Our target is a GNAT family N-acetyltransferase from Thalassomonas. The site we are looking at combines several strands, the loops beside them and parts of nearby helices, and the binder is a nanobody.

Here is the target: MLNIRQGSFEEAIAVKAGIPEMHGSETVKDLLARIGSSPYLLLVAEVDGELAGFKLGYETSGAEGTFYSWQGGVLPAYRSGGIAKKLLLAQESQVAELGYKRITVKSMNRYPHMMKMLLSNGYQISGYQEKTSPVDAKISFQKLLIPA

And here is the starting nanobody: QVQLVESGGGSVQAGGSLRLSCAASGQTSNVRIMGWFRQAPGKEREGVAALRREGGSTYYADSVKGRFTVSLDNAKNTVYLQMNSLKPEDTALYYCAAGNGLLVERIVADQFRYWGQGTQVTVSA

A model of the two together, with the target as the first chain:
């Protein structure tokens, strides 16, 4: 049974450790340092009580009402069940309920599945940062949130 | 930088009451949750009560529900813990904590960035 709930940074690190493209030495202290004092939301997805995914974002400094969807992932064993989309929608719903007007996401041309999911769920491209190779170009997305 | 200063601890007989206070100062605008933890000697620190500053949502550990009440005075940036019907097992060092997380559905220590030095509560049988 899928359950999406408030998570801890320890749980986020545990999920990341199981995701090959995200495997690294990032610690709870590293996550806290990046977030700084910004208000943040950390969600985890559980399937039958086992961690399956996470989603982490924080309020954009200097841009009132804007929430930045920073990172997230789903363990390989739990992919294909729509958990990534469900985490995205839960994040949107929660921050809309908290009064945020806009959510932003960054992706890259090298991640076409993520970009398709964003566009299919109402995100619009808001910026393009050119790089030497097109696959490394950073693509900014945004979605206006409907007040709860 | 946020500083938290607890007060109101002390000794009381079982069945008595105490009210803890925790004054927050510094850059408190992004503090979204505040709460209380406690640690008895030889035990792990545990969450006691927490609240969300906006909207007033509260959470209590099962061991204190009905006996403890957490509240906030936003004008003074002060969170309170009213402790009634105290028991010897409530004896612990009580810490005020504050953080920038947007939810309080459960009390998880890594959500709280800022911590007080603690105030001792001792409940005699």
């Amino acid at each position: 049974m899928l359950n999406i709930r408030q998570g801890s940074f320890e749980e986020a690190i545990a999920v990341k450790a199981g995701i090959p493209e995200m495997h690294g030495s990032e610690t709870v202290k590293d996550l806290l340092a990046r977030i700084g004092s910004s208000p943040y939301l950390l969600l985890v997805a559980e399937v039958d009580g086992e961690l399956a995914g996470f989603k982490l974002g924080y309020e954009t400094s200097g841009a009132e009402g804007t929430f930045y969807s920073w990172q997230g992932g789903v363990l390989p064993a739990y992919r294909s069940g729509g958990i990534a989309k469900k985490l995205l929608l839960a994040q949107e719903s929660q921050v809309a309920e908290l009064g945020y007007k806009r959510i932003t996401v960054k992706s890259m041309n090298r991640y076409p599945h993520m970009m398709k999911m964003l566009l299919s769920n109402g995100y619009q491209i808001s910026g393009y940062q050119e790089k030497t190779s097109p696959v490394d170009a950073k693509i900014s997305f945004q979605k206006l949130l409907i007040p709860a | 930088q946020v500083q938290l200063v607890e007060s109101g601890g002390g000794s009381v007989q079982a069945g008595g009451s105490l009210r803890l206070s925790c004054a927050a100062s510094g850059q408190t605008s992004n503090v979204r949750i505040m709460g209380w933890f406690r640690q008895a000697p030889g035990k792990e620190r545990e969450g006691v009560a927490a609240l969300r500053r906006e909207g007033g949502s509260t959470y209590y550990a099962d061991s204190v529900k009905g006996r403890f009440t957490v509240s906030l005075d936003n004008a003074k940036n002060t969170v309170y813990l009213q402790m009634n019907s105290l028991k010897p097992e409530d004896t612990a060092l009580y810490y005020c904590a504050a953080g920038n997380g947007l939810l309080v559905e459960r009390i998880v220590a890594d959500q709280f960035r800022y911590w007080g030095q603690g105030t001792q509560v001792t409940v005699s049988a």

Every structure and binding effect I describe is a computed estimate, plausible but unmeasured. Numbering runs sequentially along each chain, with no antibody scheme.

At the start, the nanobody's CDR3 makes most of the contacts. Its Asn100 and Leu102 pair backbone to backbone with target Tyr40, the following stretch gathers around target Gln6, and Asp110 meets target Phe9 and Glu10. From CDR1, Asn30 and Arg32 rest against target Pro39. Each trial alters the best design so far, which I call the parent.

We begin with E105G, and the predicted consequence is greatly weakened binding. The binder's Glu105 lies against target Gln6, hydrogen bonding to it through both side chain and backbone. With glycine, the nanobody has no reliable placement. Losing the side chain and loosening the loop could both contribute.

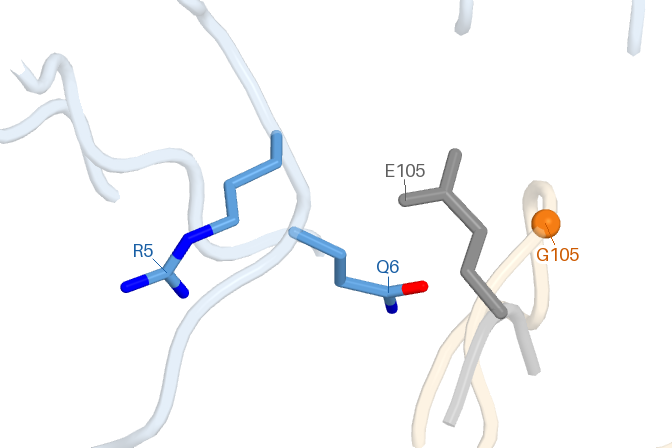
E105G beside target Arg5 and Gln6, with the old side chain in gray, the new residue in orange and target residues in blue. Here and below, any dashes link polar atoms that lie close in one sampled model; a bond that most other predictions lack is treated as absent in the text.

Trial two pairs N30L with D110F, and my note reads: probably a far worse binder. Both original side chains hydrogen bond to target backbone, Asn30 at Ser37 and Asp110 at Phe9 and Glu10. Hydrophobic side chains cannot make those bonds, but the variant's pose is uncertain and I cannot divide the blame.

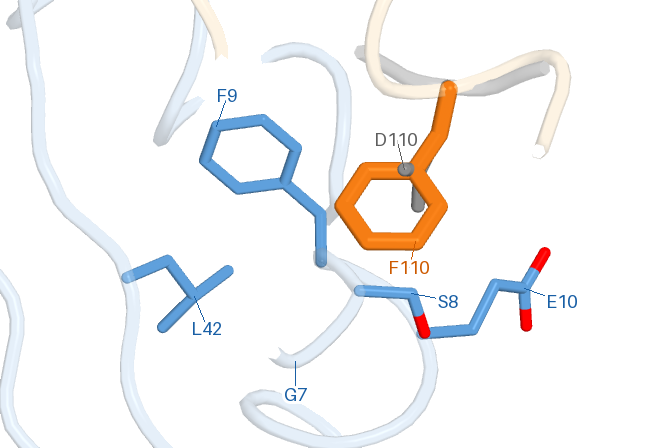
D110F laid onto the parent's pose, near target Ser8, Phe9 and Glu10.

The way I see it, trial three, D110L alone, is a large predicted loss for binding. The binder's Asp110 meets the backbone of target Phe9 and Glu10 where a helix begins, and a carboxylate suits the exposed amide groups at such a spot. Leucine offers them nothing, which may be why no convincing complex emerges.

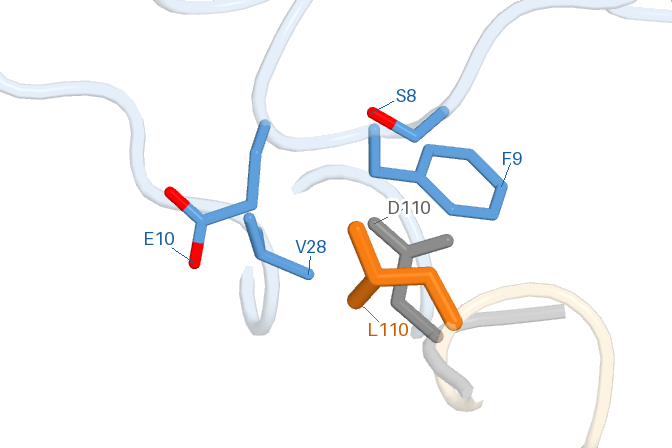
D110L overlaid on the parent's pose, with target Ser8, Phe9, Glu10 and Val28.

Next comes L103F, whose computed consequence is weakened binding. Like leucine, phenylalanine at this CDR3 position touches target Gln6 and Leu41 and bonds to Gln6 through its backbone. Nearby, however, a backbone bond to Gln6 passes from binder Arg106 to Val104, and binder Val108 leaves target Ser8. I infer that the larger ring displaces the loop.

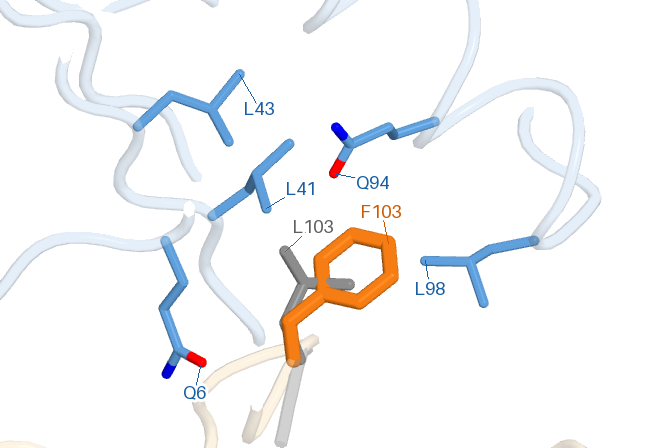
L103F among target Gln6, Leu41, Gln94 and Leu98.

Trial five combines R32K and G101N, which I annotate as probably neutral for predicted binding. Lysine keeps the contact with target Pro39 but loses arginine's salt bridge to Glu59. Asparagine settles against target Tyr40, which glycine only grazes. These effects may cancel, or both may be small. We keep the parent.

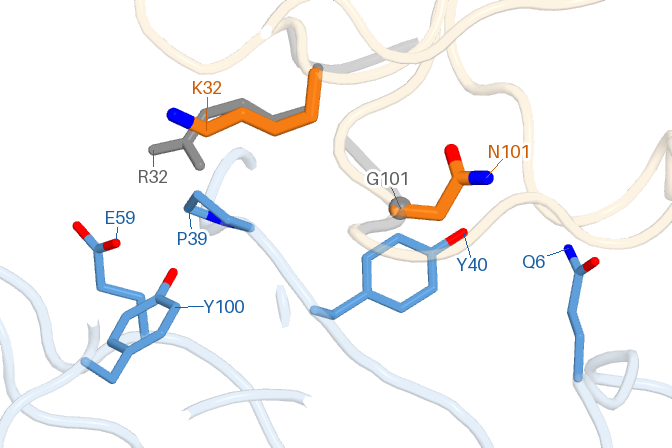
R32K and G101N with target Pro39, Tyr40 and Glu59.

To my eye, L102F with Q111L is a large loss for modelled binding. The binder's Leu102 nestles among target Pro39, Tyr40, Leu98 and Tyr100, while its Gln111 hydrogen bonds to target Gln6. The variant cannot be placed with confidence. Phenylalanine may crowd that hydrophobic patch, leucine cannot supply the side-chain bond, and either could be responsible.

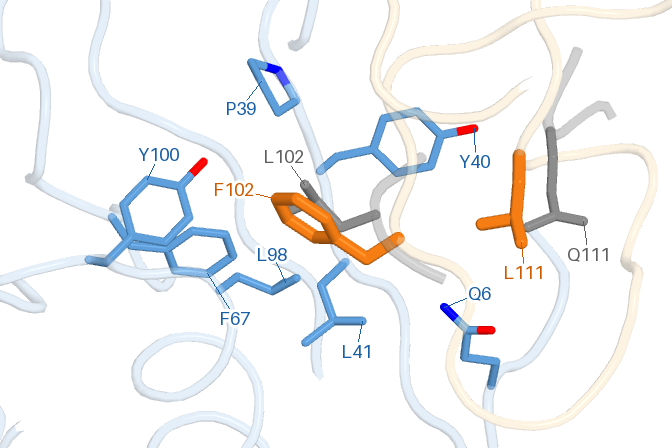
L102F and Q111L near target Gln6, Pro39, Tyr40, Leu98 and Tyr100.

In trial seven, N100Y and D110N have the expected consequence of much weaker binding. The binder's Asn100 fits along a target loop, hydrogen bonding to the backbone of Gly36 and Ser38. Tyrosine may be too bulky there, but no dependable pose shows it, and binder position 110 loses its charge at the same time.

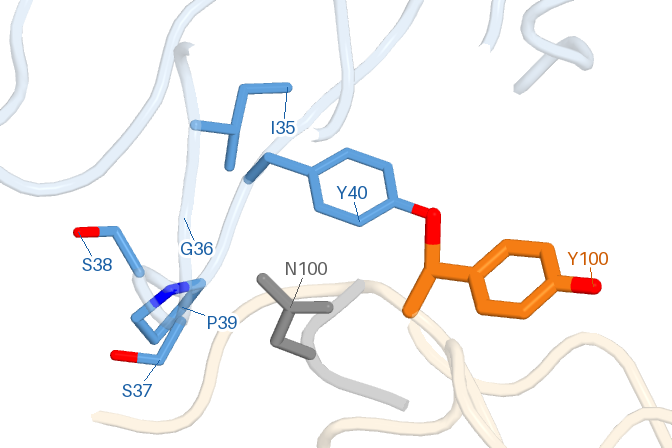
N100Y against the target stretch from Ile35 to Tyr40.

Trial eight takes D110N by itself, and I mark it as predicted to bind far worse. Asparagine has nearly aspartate's shape, yet the nanobody again lacks a settled position. That suggests the backbone of target Phe9 and Glu10 favors the charged carboxylate itself. It also means the previous trial tells us little about tyrosine.

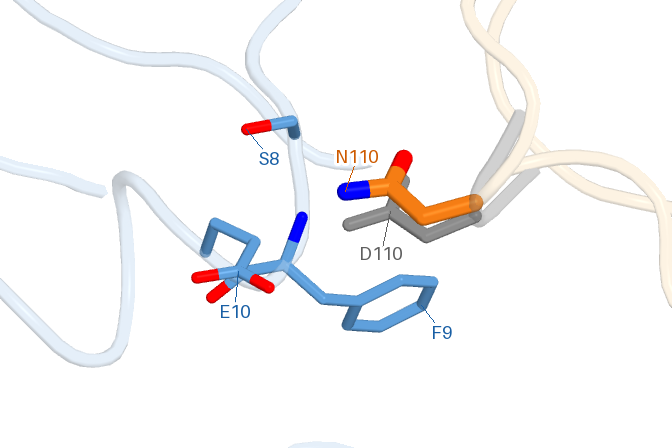
D110N superimposed on the parent's pose, beside target Ser8, Phe9 and Glu10.

As I read it, N100T with L103I is a predicted gain for binding. Threonine keeps the bonds to target Ser38 and Tyr40, while giving up the one to Gly36 and some packing. Isoleucine retains leucine's contacts with target Gln6 and Leu41. Between them, binder Leu102 now reaches target Phe67. Both new residues are beta-branched and may steady an extended backbone, though neither earns the credit alone. This becomes the parent.

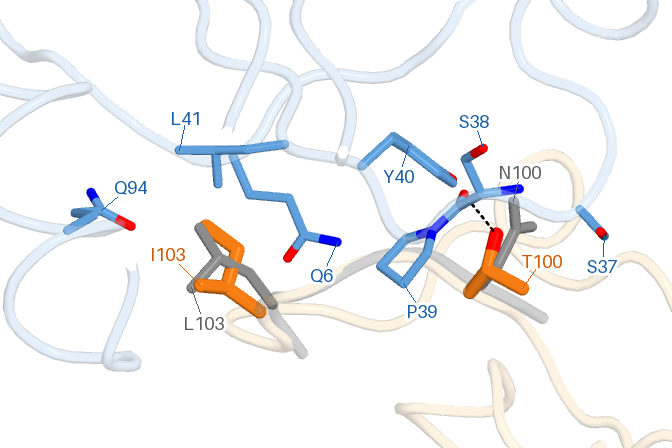
N100T and L103I with target Gln6, Ser38, Tyr40 and Leu41.

Trial ten brings R106N and R113Y, and the computed result is sharply weakened binding. The binder's Arg106 forms a salt bridge with target Glu11, despite sitting near the positive Arg5. Its Arg113 touches target Leu32 and bonds to the backbone of Gly36. Without a trustworthy pose for the variant, I cannot say which replacement matters.

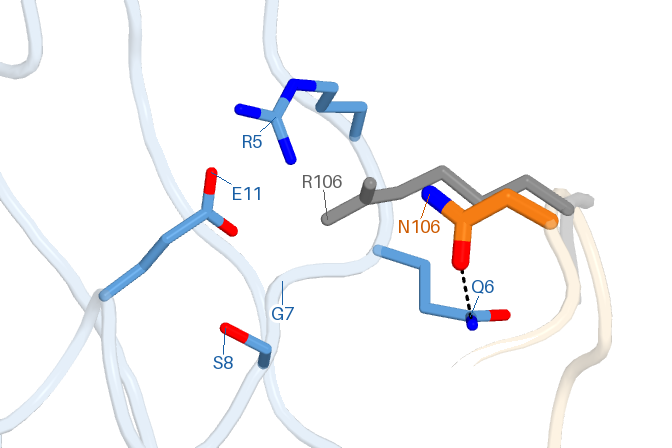
R106N near target Arg5, Gln6 and Glu11.

Beside R32K with L102I, my note on the prediction says: probably a much poorer binder. The parent's Arg32 pairs with target Glu59, and its Leu102 fills the patch around target Phe67 and Leu98. The variant finds no clear docking position. Since R32K appears earlier in a neutral pair, I suspect isoleucine's different branching, although that change is not isolated.

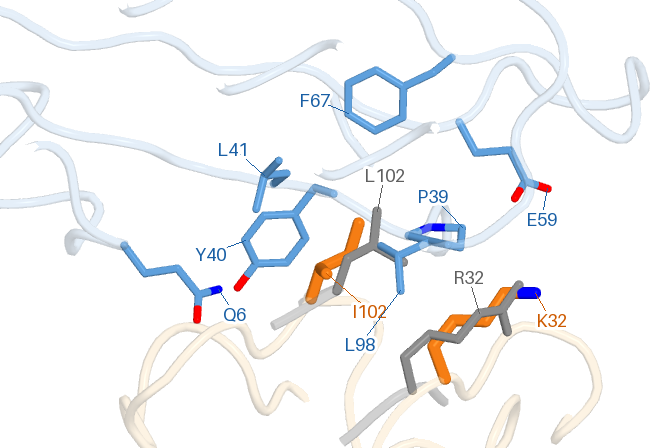
L102I and R32K among target Pro39, Tyr40, Glu59, Phe67 and Leu98.

The way I see trial twelve, N30S is a loss for predicted binding. In CDR1, Asn30 hydrogen bonds to the backbone of target Ser37 and leans on Pro39. Serine loses both interactions and only brushes Ser37. It is still polar, but apparently too short to span the gap.

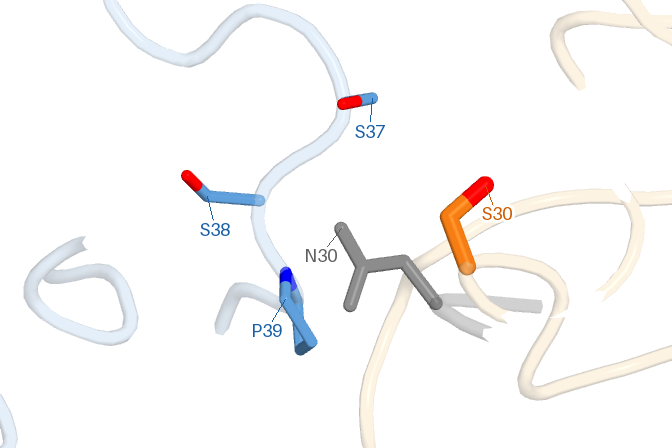
N30S beside target Ser37, Ser38 and Pro39.

Now take R113Q, where the modelled consequence is strengthened binding. Arginine at this CDR3 position contacts target Leu32 and bonds to the backbone of Gly36, whereas glutamine merely skims those residues and Tyr40. The contacts do not explain the improvement. We carry Gln113 forward in the new parent.

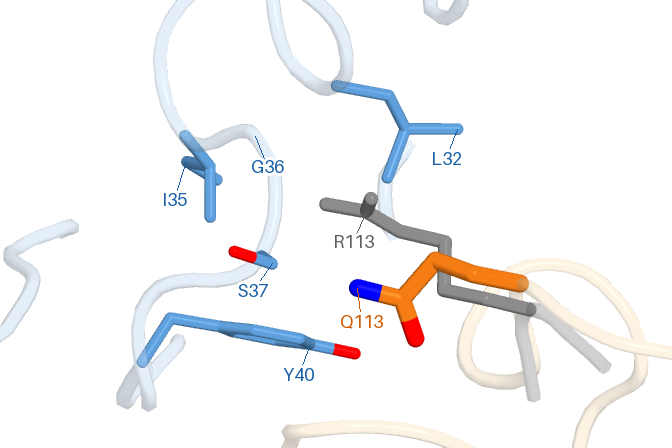
R113Q with target Leu32, Gly36 and Tyr40.

Trial fourteen joins G101L and R106H, and I label it a better binder, going by the prediction. Leucine lies against target Tyr40, where glycine offers almost no contact. Histidine keeps the backbone bond to target Gln6 while removing a positive charge beside Arg5. Added packing and reduced repulsion could each help, even though binder Ile103, Glu105 and Gln111 give up hydrogen bonds to Gln6. Both changes enter the parent.

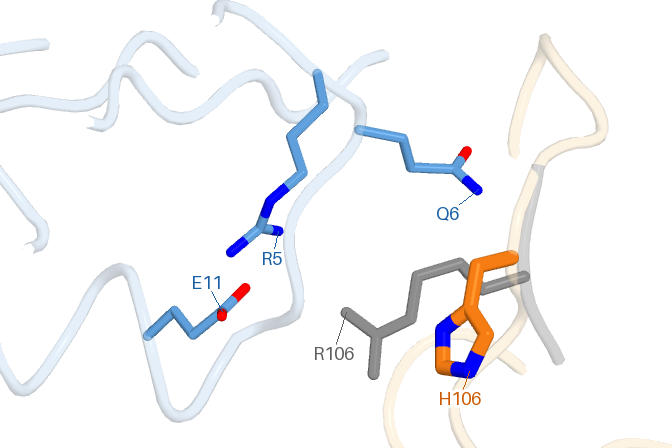
R106H beside target Arg5, Gln6 and Glu11.

In my view, L101V with D110Y is a heavy loss for computed binding. Valine still contacts target Tyr40. Tyrosine, however, keeps only the contact with target Ser8, losing aspartate's bonds to Phe9 and Glu10. Binder Glu105 and Val108 also lose contacts with target Gln6 and Ser8, respectively. Given the earlier single changes, position 110 is my main suspect.

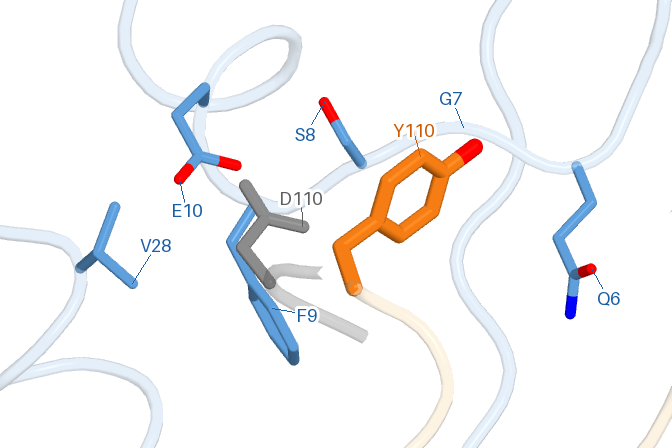
D110Y near target Ser8, Phe9, Glu10 and Val28.

For R52E together with L101I, the predicted consequence is severely weakened binding. The binder's Arg52, in CDR2, hardly reaches target Leu98, and its Leu101 rests on target Tyr40. The variant has no credible pose. Charge reversal or altered branching might be responsible, but the contacts do not settle it.

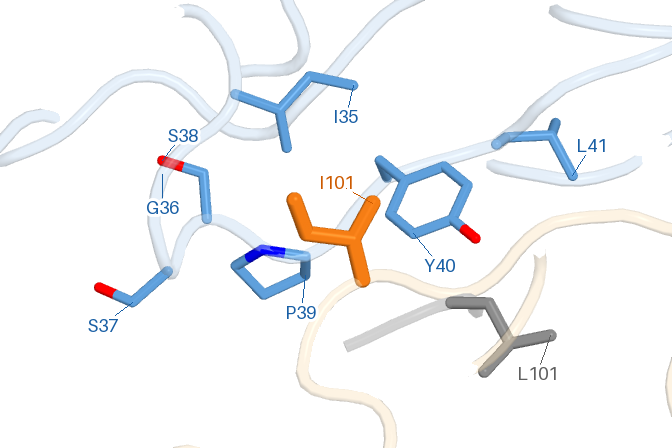
L101I placed on the parent's pose, along target Ile35 through Leu41.

Trial seventeen is T100N with D110E, annotated as probably far worse in modelled binding. The restored asparagine adds bonds to the backbone of target Gly36 and Ser37. Glutamate keeps aspartate's charge but loses the bonds to target Phe9 and Glu10, while remaining near the negative Glu10 side chain. Its extra length probably spoils the fit, though undoing the threonine may also cost something.

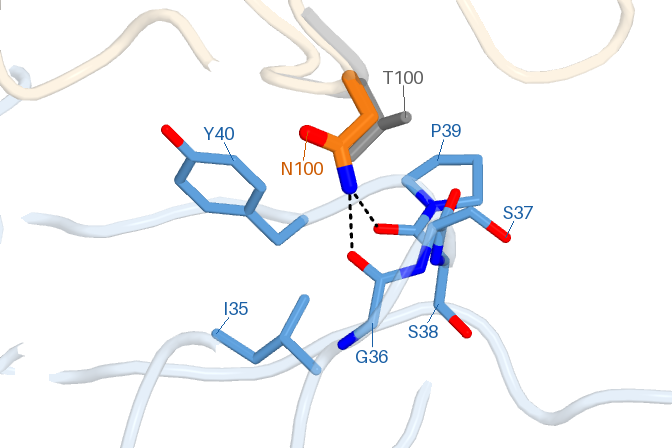
T100N beside target Gly36, Ser37, Ser38 and Tyr40.

As I see it, R52N with L102I is a major predicted loss for binding. The binder's Arg52 is peripheral, near target Leu98, while its Leu102 sits within the hydrophobic patch. No well-defined complex results. Both variants containing L102I fare badly, which points toward leucine's shape, but each carries another change.

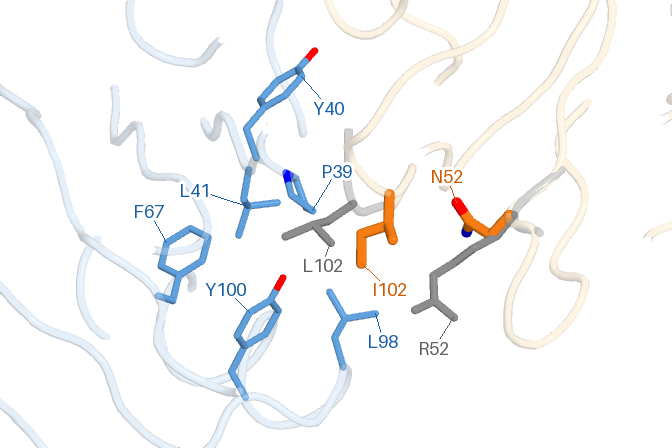
L102I and R52N mapped onto the parent's pose, with target Pro39, Tyr40, Phe67, Leu98 and Tyr100.

The best design overall is therefore the one from trial fourteen, carrying N100T, G101L, L103I, R106H and R113Q. It is predicted to bind far better than the start, and its interface is modelled with confidence.

Here is its sequence: QVQLVESGGGSVQAGGSLRLSCAASGQTSNVRIMGWFRQAPGKEREGVAALRREGGSTYYADSVKGRFTVSLDNAKNTVYLQMNSLKPEDTALYYCAAGTLLIVEHIVADQFQYWGQGTQVTVSA

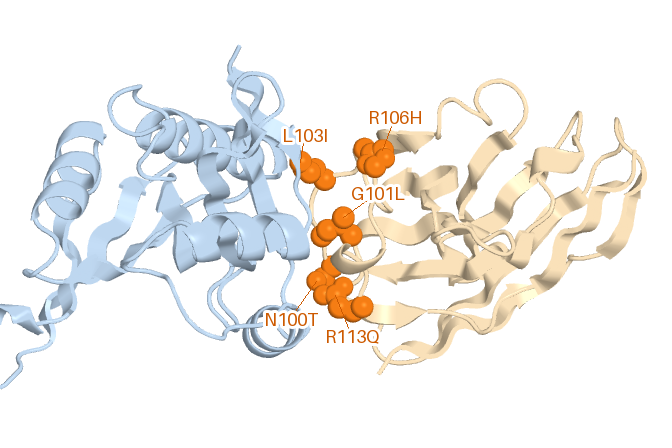
The whole final complex, with the target pale blue, the binder pale orange and side chains that differ from the start as orange spheres.

So what does this target want? Most clearly, the predictions favor aspartate at binder position 110, a short carboxylate facing the backbone of target Phe9 and Glu10. Every variant replacing it fares far worse, even with asparagine alone. They also favor a CDR3 stretch paired with the backbone of target Tyr40: threonine at 100, leucines at 101 and 102, and isoleucine at 103. Leu102 occupies the patch formed by target Pro39, Tyr40, Phe67, Leu98 and Tyr100, although the evidence for this stretch comes mostly from paired changes.

Around that core, the predictions favor binder Glu105 against target Gln6, and binder Asn30 reaching target Ser37. Glutamine is preferred to arginine at 113, as is histidine at 106 when it comes with Leu101. They argue against glycine at 105, serine at 30 and phenylalanine at 103, and, less directly, against reshaping Leu102. At this site, a side chain's length and branching appear to matter even when its general chemistry stays the same.